Nanobody mutations at an acidic and hydrophobic site on a GYD domain protein

A binder at this site has to cover hydrophobic side chains while accommodating the charged groups among them, mostly carboxylates, which are costly to bury without a partner. The surface is formed by helices and strands of a GYD domain-containing protein from Burkholderiaceae, and the binder is a 120-residue nanobody. All structures and binding outcomes here are computed predictions, and none comes from an assay.

Target sequence: MPEFILMTRLSPEALRSPVNAEAHEERALERIARACPGVEWKHSYAMLGQYDFLDIFSAPDLQTAMRVSALMRTLGRAHSEVWPAIPRKDFHTIIAAMS

Starting nanobody: EVQLVESGGGLVQPGGSLRLSCAASGFTFSYYFMHWVRQAPGKGLEWIGRIDTNGDTDYAPSLKSLVTISRDNSKNTLYLQMNSLRAEDTATYYCVRTFPIGAFGFPEHWGQGTTVTVSS

Structure prediction before any mutation:
């Protein structure tokens, strides 16, 4: 399945007011699970720099990855981007086949 | 209320095997990553491994050949199988729930722990 990188940056309001209950976050997970079937969350990293979190997921197609992106943006606490990605070793295989 | 209750600890001889369980309640178990972490007496926390929502696992390199993590989402239960136990495996073992998406929060729920003692 194709892989994607989700980068998120929490809004200053979210950082200053962490009062959102765990129930709110579970409802967000439910919305993603229902709207984005077949998504598998692989890795999660906290980052230093412009973005706060980097999450790696796989999705069956681009439309599903776009739904993840749209839902993350509608949740209202974070700026987010979704980028398609492949493992570096797979990139080398592509380059090798070009010879 | 989120609860994680570990069980299956006890005294085991070196070279033995042990299976730990973690019973989960108060949340939708299948939505979360689950981890095993241990703490030997007087030592810091040591991450053992993780199982994702689809059953794929990742382990600490030093433990990869000795442990197996599994989950049964129909029983809301996480498992840790440990083989070829040694004295250095004596520790309190915790199950830990984390969100699969970093922006949705931090690891925030730990079980109470179950103690494994490896001694002749």
């Amino acid at each position: 399945m194709p892989e994607f990188i989700l980068m998120t940056r929490l809004s200053p309001e979210a950082l200053r007011s962490p009062v959102n209950a765990e129930a709110h976050e579970e409802r967000a997970l439910e919305r993603i699970a229902r709207a984005c079937p077949g998504v598998e969350w692989k890795h999660s990293y906290a980052m230093l720099g412009q973005y706060d979190f980097l999450d790696i997921f796989s999705a069956p197609d681009l439309q599903t990855a776009m739904r993840v992106s749209a839902l993350m943006r509608t949740l209202g606490r974070a700026h987010s981007e979704v980028w398609p990605a492949i493992p570096r070793k797979d990139f080398h295989t592509i380059i090798a086949a070009m010879s | 209320e989120v609860q994680l209750v570990e069980s299956g600890g006890g005294l085991v001889q070196p070279g033995g095997s042990l299976r730990l369980s973690c019973a989960a309640s108060g949340f939708t178990f299948s939505y979360y990553f689950m981890h095993w972490v241990r703490q030997a007496p007087g030592k810091g926390l040591e991450w053992i491994g993780r199982i994702d929502t689809n059953g794929d696992t990742d382990y600490a390199p030093s433990l990869k050949s000795l442990v197996t993590i599994s989950r049964d989402n129909s029983k809301n239960t996480l498992y840790l199988q440990m083989n070829s136990l040694r004295a250095e495996d004596t520790a309190t073992y915790y199950c830990v729930r984390t969100f699969p998406i970093g922006a949705f929060g931090f690891p925030e729920h730990w079980g109470q722990g179950t103690t494994v003692t490896v001694s002749s």

Numbering runs sequentially along each chain and follows no antibody scheme. In the starting model, CDR1 lies against the target helix bearing Glu26 and Leu29, and CDR2 meets the strand from Glu40 to Lys42. CDR3 spans both and reaches target Phe53, Asp55, Met72 and Leu75. Every mutation is in the nanobody, and each mutant is built on and compared with the current lead, initially the starting design.

Mutant 1 has tyrosine in place of Ala103, a CDR3 residue that rests against target Thr8. Taken on its own, the mutation appears neutral for predicted binding. The model gives no reliable placement for this mutant, so how the much larger side chain is accommodated is unclear. Alanine stays.

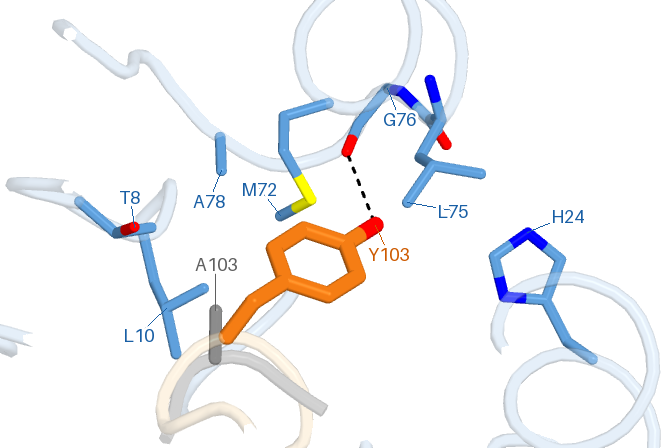
Tyrosine in place of Ala103 near target Thr8, Leu10, Met72 and Leu75, with the old side chain gray, the new one orange and target residues blue. In every panel, a dashed line is a polar contact in that particular model; the text counts only contacts that most of the models share.

Mutant 2 has arginine in place of Tyr32 in CDR1, where the tyrosine hydrogen-bonds to target Glu26 and lies against it and Leu29. The mutation appears detrimental to predicted binding and is dropped. The new contacts are uncertain, but a flexible cation may be a poor substitute for a ring that serves both polar and nonpolar neighbors.

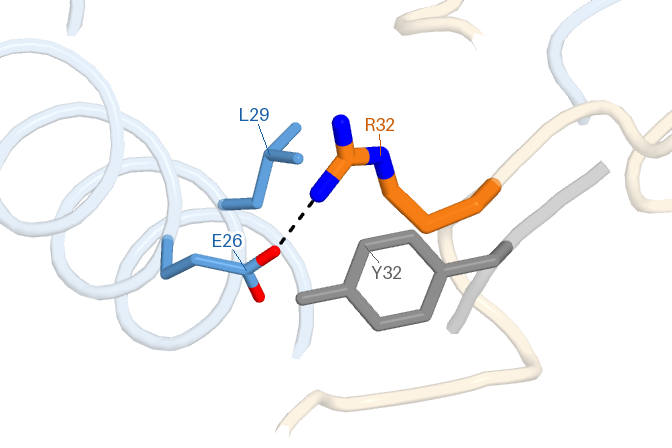
Arginine in place of Tyr32, with target Glu26 and Leu29.

Mutant 3 combines tryptophan in place of Arg50 with tyrosine in place of Asn54, both in CDR2. Arg50 hydrogen-bonds to the backbone of target Lys42, and Asn54 touches target Glu40. Predicted binding goes down, and neither mutation is kept. No dependable pose emerges; a lost hydrogen bond or added aromatic bulk could each be responsible.

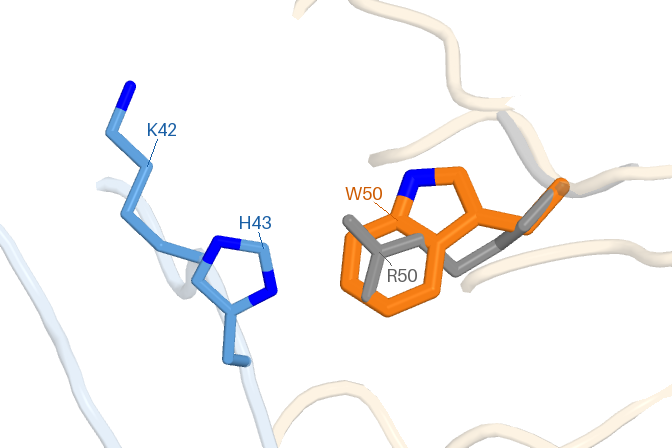
Tryptophan in place of Arg50, overlaid on the earlier design's pose, with target Lys42 and His43.

Mutant 4 has methionine in place of Tyr31 in CDR1 and leucine in place of Pro100 in CDR3. The tyrosine covers target Leu29, Glu30 and Ala33, and the proline sits against target Leu29 and Trp41. Taken together, the mutations are predicted to disfavor binding and are set aside. The mutant's geometry is uncertain. Two rings give way to flexible chains that may fit less well, but their effects cannot be separated.

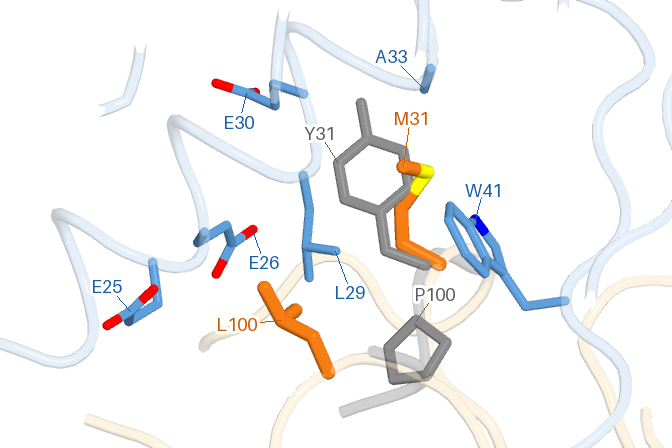
Leucine in place of Pro100 and methionine in place of Tyr31, overlaid on the earlier design's pose, with target Leu29, Glu30, Ala33 and Trp41.

Mutant 5 has proline in place of Phe99, whose ring extends from CDR3 onto target Glu25 and Leu29. The mutation appears beneficial to predicted binding, and this mutant becomes the current lead. Proline only grazes Glu25. Binder Tyr32 stops packing against target Glu26, and binder Asp56 is no longer close to the like charge of target Glu40. Since direct contact shrinks, the gain may come from removing a bulky ring that the interface accommodates poorly.

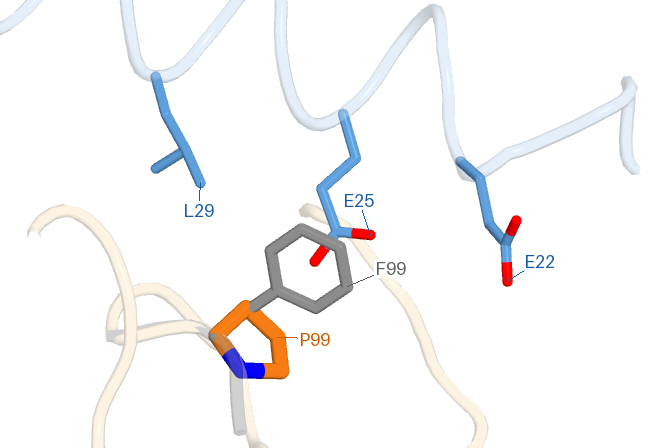
Proline in place of Phe99, with target Glu22, Glu25 and Leu29.

Mutant 6 has glutamate in place of Asp56, the CDR2 partner in a salt bridge with target Lys42. Computed binding stays put, and aspartate is retained. Glutamate forms the same bridge, suggesting that the charge pair tolerates an extra methylene group.

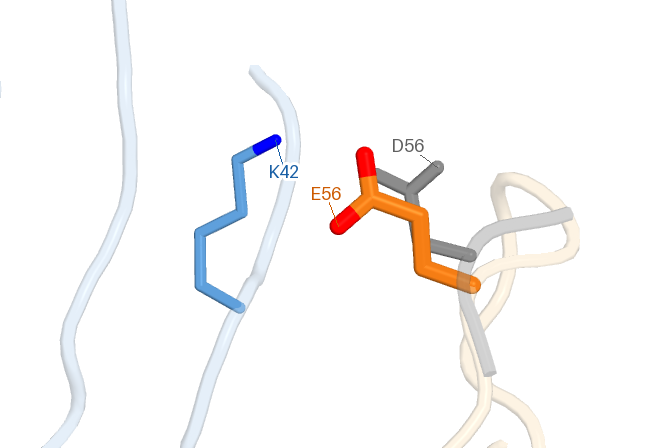
Glutamate in place of Asp56, with target Lys42.

Mutant 7 has isoleucine in place of Phe27, a CDR1 residue in marginal contact with target Glu26. By itself, the mutation appears binding-neutral in the model and is not adopted. Isoleucine is equally peripheral, which probably explains the result. Binder Phe33 picks up contact with target Lys42 and His43 without evident benefit.

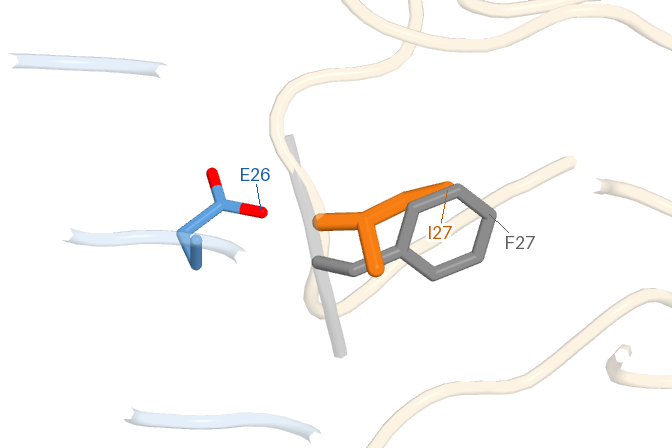
Isoleucine in place of Phe27, with target Glu26.

Mutant 8 has alanine in place of Gly102, where the CDR3 backbone hydrogen-bonds to target Ser44 and Asp55. The added methyl group appears detrimental to modelled binding, so glycine stays. Alanine touches target Phe53 and keeps the bond to Asp55 but loses the one to Ser44. Glycine probably lets the backbone approach these polar groups more favorably.

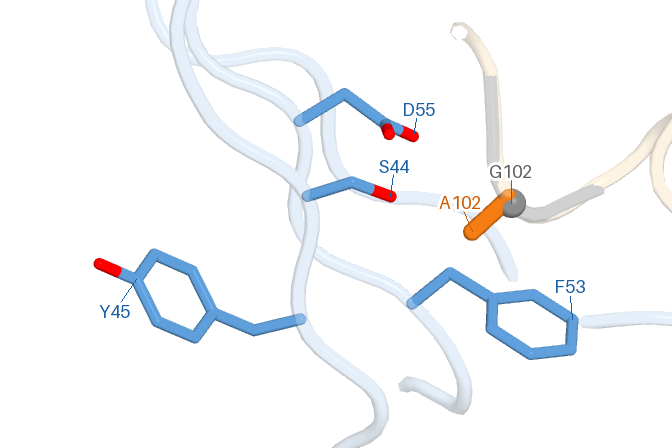
Alanine in place of Gly102, with target Ser44, Phe53 and Asp55.

Mutant 9 pairs tyrosine in place of Phe33 in CDR1 with glycine in place of Asp56 in CDR2. Phe33 leans on target Trp41, and Asp56 pairs with target Lys42. Predicted binding falls sharply, and both mutations are discarded. The complex cannot be modelled with confidence. Glycine cannot make the salt bridge, and the new hydroxyl may be hard to accommodate, but neither effect is isolated.

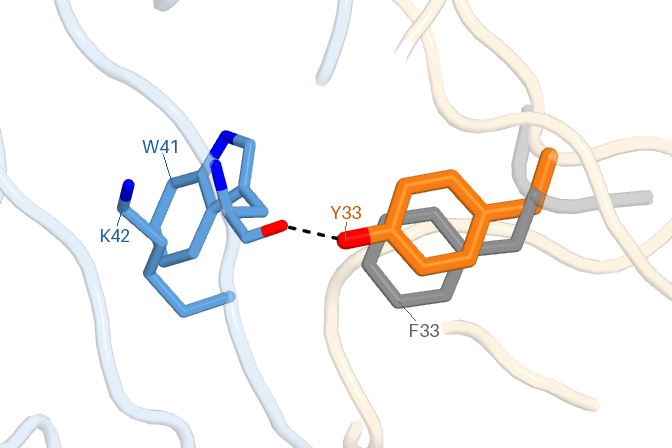
Tyrosine in place of Phe33, with target Trp41 and Lys42.

Mutant 10 has valine in place of Ile101, a CDR3 residue nestled against target Leu29, Trp41 and Met72. Taken on its own, the mutation is predicted to disfavor binding and is rejected. Valine reaches only Trp41, and binder Asp56 again lies near the like-charged target Glu40. The shorter side chain probably leaves this hydrophobic patch underfilled.

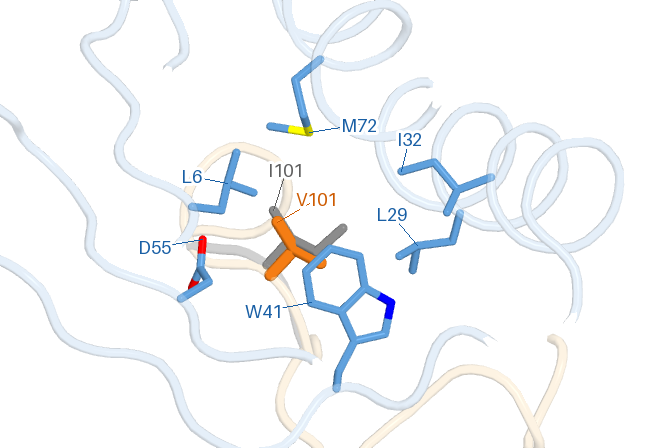
Valine in place of Ile101, with target Leu29, Trp41 and Met72.

Mutant 11 has arginine in place of Asp52 and serine in place of Asn54, both in CDR2. Asp52 skims target Trp41 and Lys42, while Asn54 contacts target Glu40. The pair appears inconsequential for predicted binding and is not carried forward. Serine still meets Glu40, and binder Asp56 moves near that carboxylate. Arg52 lies along Lys42 and hydrogen-bonds to its backbone, but binder Arg50 loses its own bond there, so gain and loss may cancel.

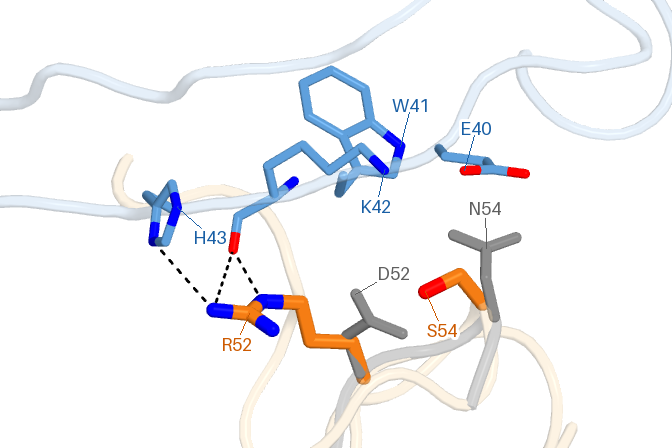
Arginine in place of Asp52 and serine in place of Asn54, with target Glu40 through His43.

Mutant 12 has phenylalanine in place of Tyr31, which in the current lead lies across target Glu26, Leu29 and Glu30. Modelled binding holds level, and tyrosine remains. The new ring keeps Leu29 and Glu30 but not Glu26, while binder Phe33 gains contact with target Lys42 and His43. The hydroxyl at position 31 therefore seems dispensable.

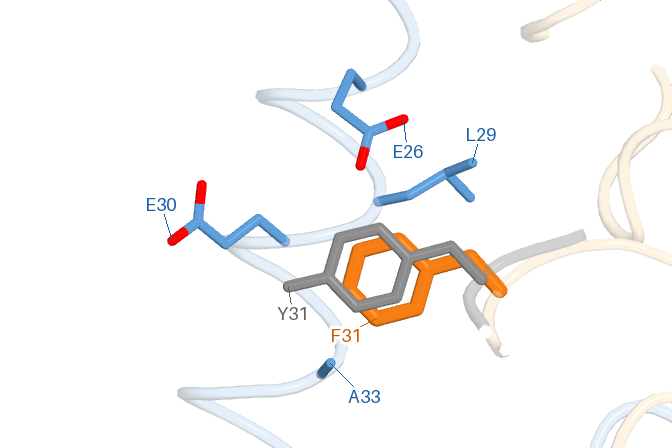
Phenylalanine in place of Tyr31, with target Glu26, Leu29, Glu30 and Ala33.

Mutant 13 has threonine in place of Tyr31 and tyrosine in place of Arg50. Tyr31 covers target Glu26, Leu29 and Glu30, and Arg50 hydrogen-bonds to target His43 and the Lys42 backbone. Together, the mutations appear to disfavor predicted binding strongly, and neither is kept. No trustworthy pose is available. As in mutants 3 and 4, losing the arginine or the CDR1 ring is a plausible cause, but a second mutation obscures the attribution.

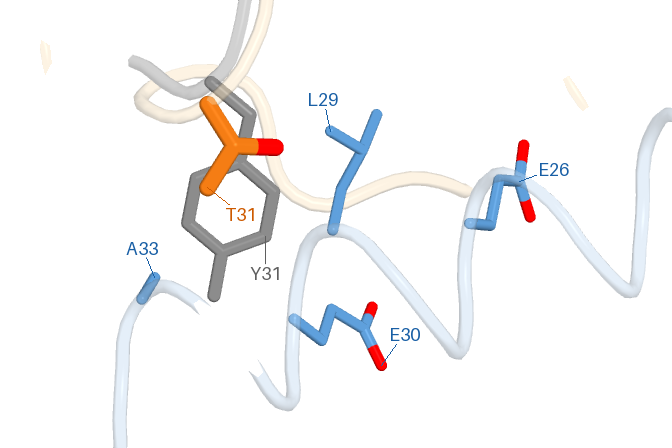
Threonine in place of Tyr31, with target Glu26, Leu29, Glu30 and Ala33.

Mutant 14 has only arginine in place of Asp52, the residue that lightly brushes target Trp41 and Lys42. The mutation appears inconsequential for computed binding, and the current lead is unchanged. Arg52 again contacts Lys42 and takes over the backbone hydrogen bond from binder Arg50. The exchange seen in mutant 11 thus occurs without the serine and seems to bring no net gain.

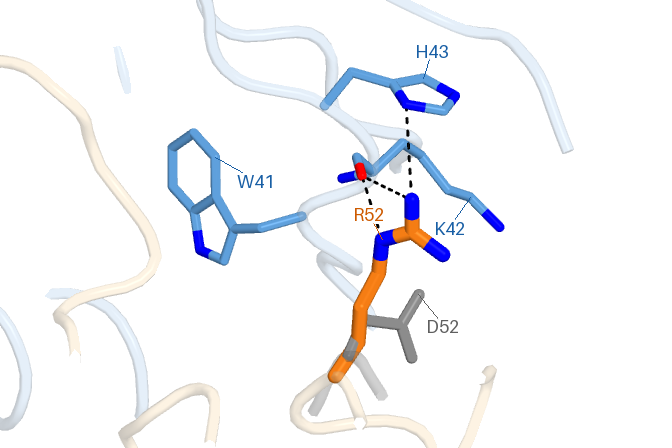
Arginine in place of Asp52, with target Trp41, Lys42 and His43.

Mutant 15 has tyrosine in place of Thr28 in CDR1 and arginine in place of Ile101 in CDR3. Thr28 hydrogen-bonds to target Glu26 through both backbone and side chain, and Ile101 contacts target Leu29, Trp41 and Met72. Predicted binding drops steeply, and the pair is rejected. The binding geometry is unresolved. A charge in the hydrophobic patch is likely to be costly, although losing the threonine hydroxyl may also contribute.

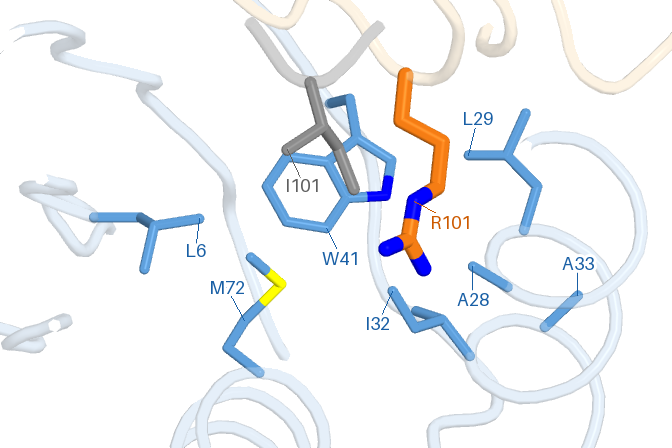
Arginine in place of Ile101, overlaid on the earlier design's pose, with target Leu29, Ile32, Trp41 and Met72.

Mutant 16 has isoleucine in place of Tyr32, whose ring now rests on target Glu25 and Leu29. Taken alone, the mutation is predicted to disfavor binding strongly, so tyrosine stays. The new contacts cannot be assigned reliably. Read alongside mutant 2, the result suggests that neither positive charge nor branched aliphatic bulk replaces the flat, hydroxyl-bearing ring.

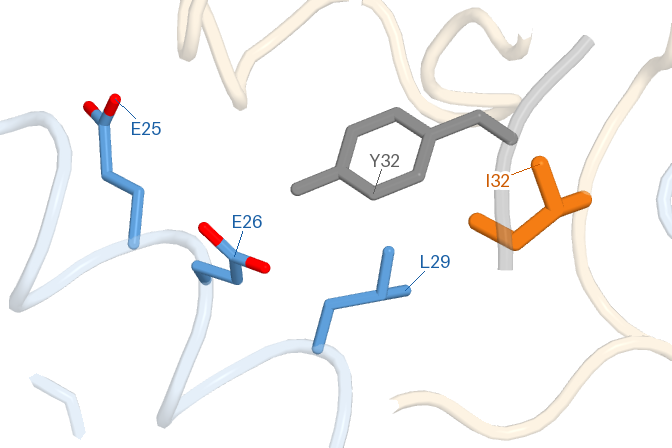
Isoleucine in place of Tyr32, with target Glu25, Glu26 and Leu29.

Mutant 17 has methionine in place of Pro99, which makes only glancing contact with target Glu25. The mutation appears inconsequential for predicted binding, and proline is retained. Methionine reaches target Leu29, while binder Asp56 returns to the vicinity of target Glu40. Because a flexible chain does about as well as proline, the gain in mutant 5 more likely reflects removal of phenylalanine than stiffening of the loop.

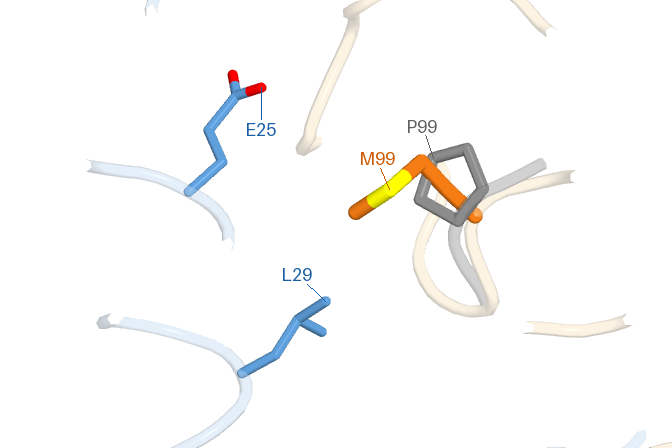
Methionine in place of Pro99, with target Glu25 and Leu29.

Mutant 18 has glycine in place of Asn54, the CDR2 residue lying against target Glu40. Predicted binding goes up, and this mutant becomes the current lead. Glycine hardly reaches Glu40, but binder Tyr31 gains contact with target Ala33, and binder Phe33 with target Lys42 and His43. Those Phe33 contacts also arise in the neutral mutants 7 and 12, so they are not a sufficient explanation. Glycine may permit a loop conformation less accessible to asparagine or serine.

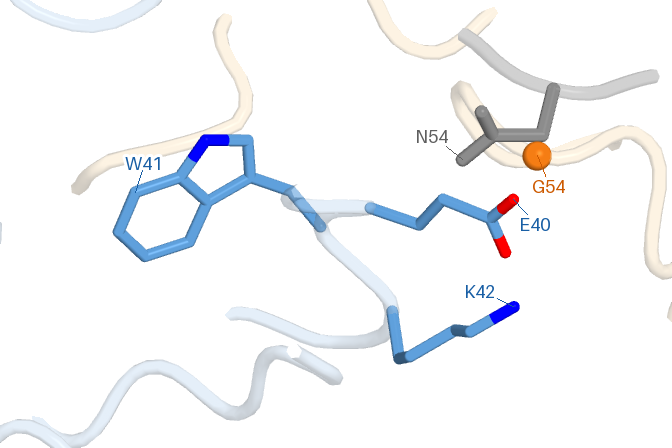
Glycine in place of Asn54, with target Glu40, Trp41 and Lys42.

Mutant 19 has tyrosine in place of Phe106 and valine in place of Pro107, both in CDR3. Phe106 touches target Glu25 in the current lead, whereas Pro107 has no persistent partner on the target. Taken together, the mutations appear to favor predicted binding, and both are kept. Neither new residue contacts the target consistently, so the contacts do not explain the gain. An effect on loop shape is possible, and neither mutation can be credited alone.

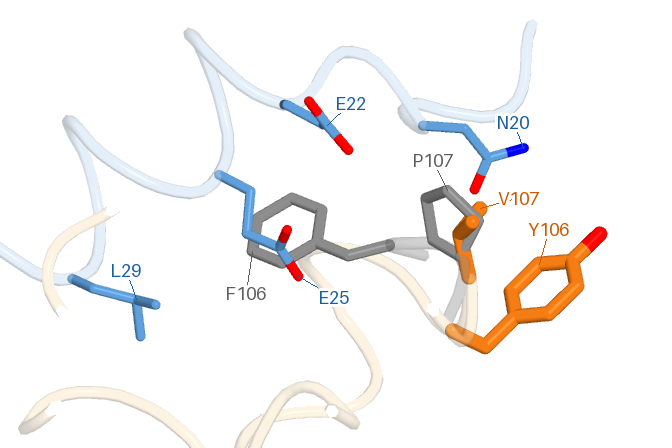
Tyrosine in place of Phe106 and valine in place of Pro107, with target Asn20, Glu22, Glu25 and Leu29.

Mutant 19 is the best design overall, carrying Gly54, Pro99, Tyr106 and Val107. Its predicted binding is far better than that of the starting design, and its interface is modelled with confidence.

Final nanobody: EVQLVESGGGLVQPGGSLRLSCAASGFTFSYYFMHWVRQAPGKGLEWIGRIDTGGDTDYAPSLKSLVTISRDNSKNTLYLQMNSLRAEDTATYYCVRTPPIGAFGYVEHWGQGTTVTVSS

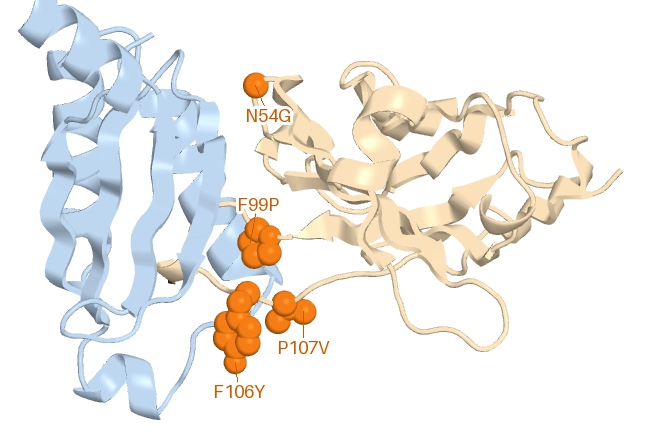
The whole final complex, with the target pale blue, the binder pale orange and side chains that differ from the start as orange spheres.

For this target, the predictions favor a hydrophobic CDR3 center surrounded by polar partners. Binder Pro100 and Ile101 cover target Leu29 and Trp41, and Gly102 brings its backbone to target Asp55. In CDR1, the favored residues are tyrosine at position 32 and an aromatic ring at 31 against the helix, with Thr28 bonding to target Glu26 and Phe33 resting on target Trp41. In CDR2, Arg50 and either acidic residue at 56 engage target Lys42. Other contacts appear in the final model but are not tested by mutation: binder Phe104 meets target Ile32, Met72 and Leu75, binder Arg97 and His109 engage target Glu22, and binder Thr53 bonds to the backbone of target Trp41.

Around these contacts, the predictions favor glycine at 54, proline or methionine over phenylalanine at 99, and Tyr106 together with Val107, although the retained residues there scarcely touch the target. They disfavor shortening Ile101, adding even a methyl group at Gly102, and replacing Tyr32 with arginine or isoleucine. On the weaker evidence of paired mutations, they also argue against placing a charge at 101 or giving up Thr28, Phe33, Arg50, Pro100, the ring at 31 or the carboxylate at 56.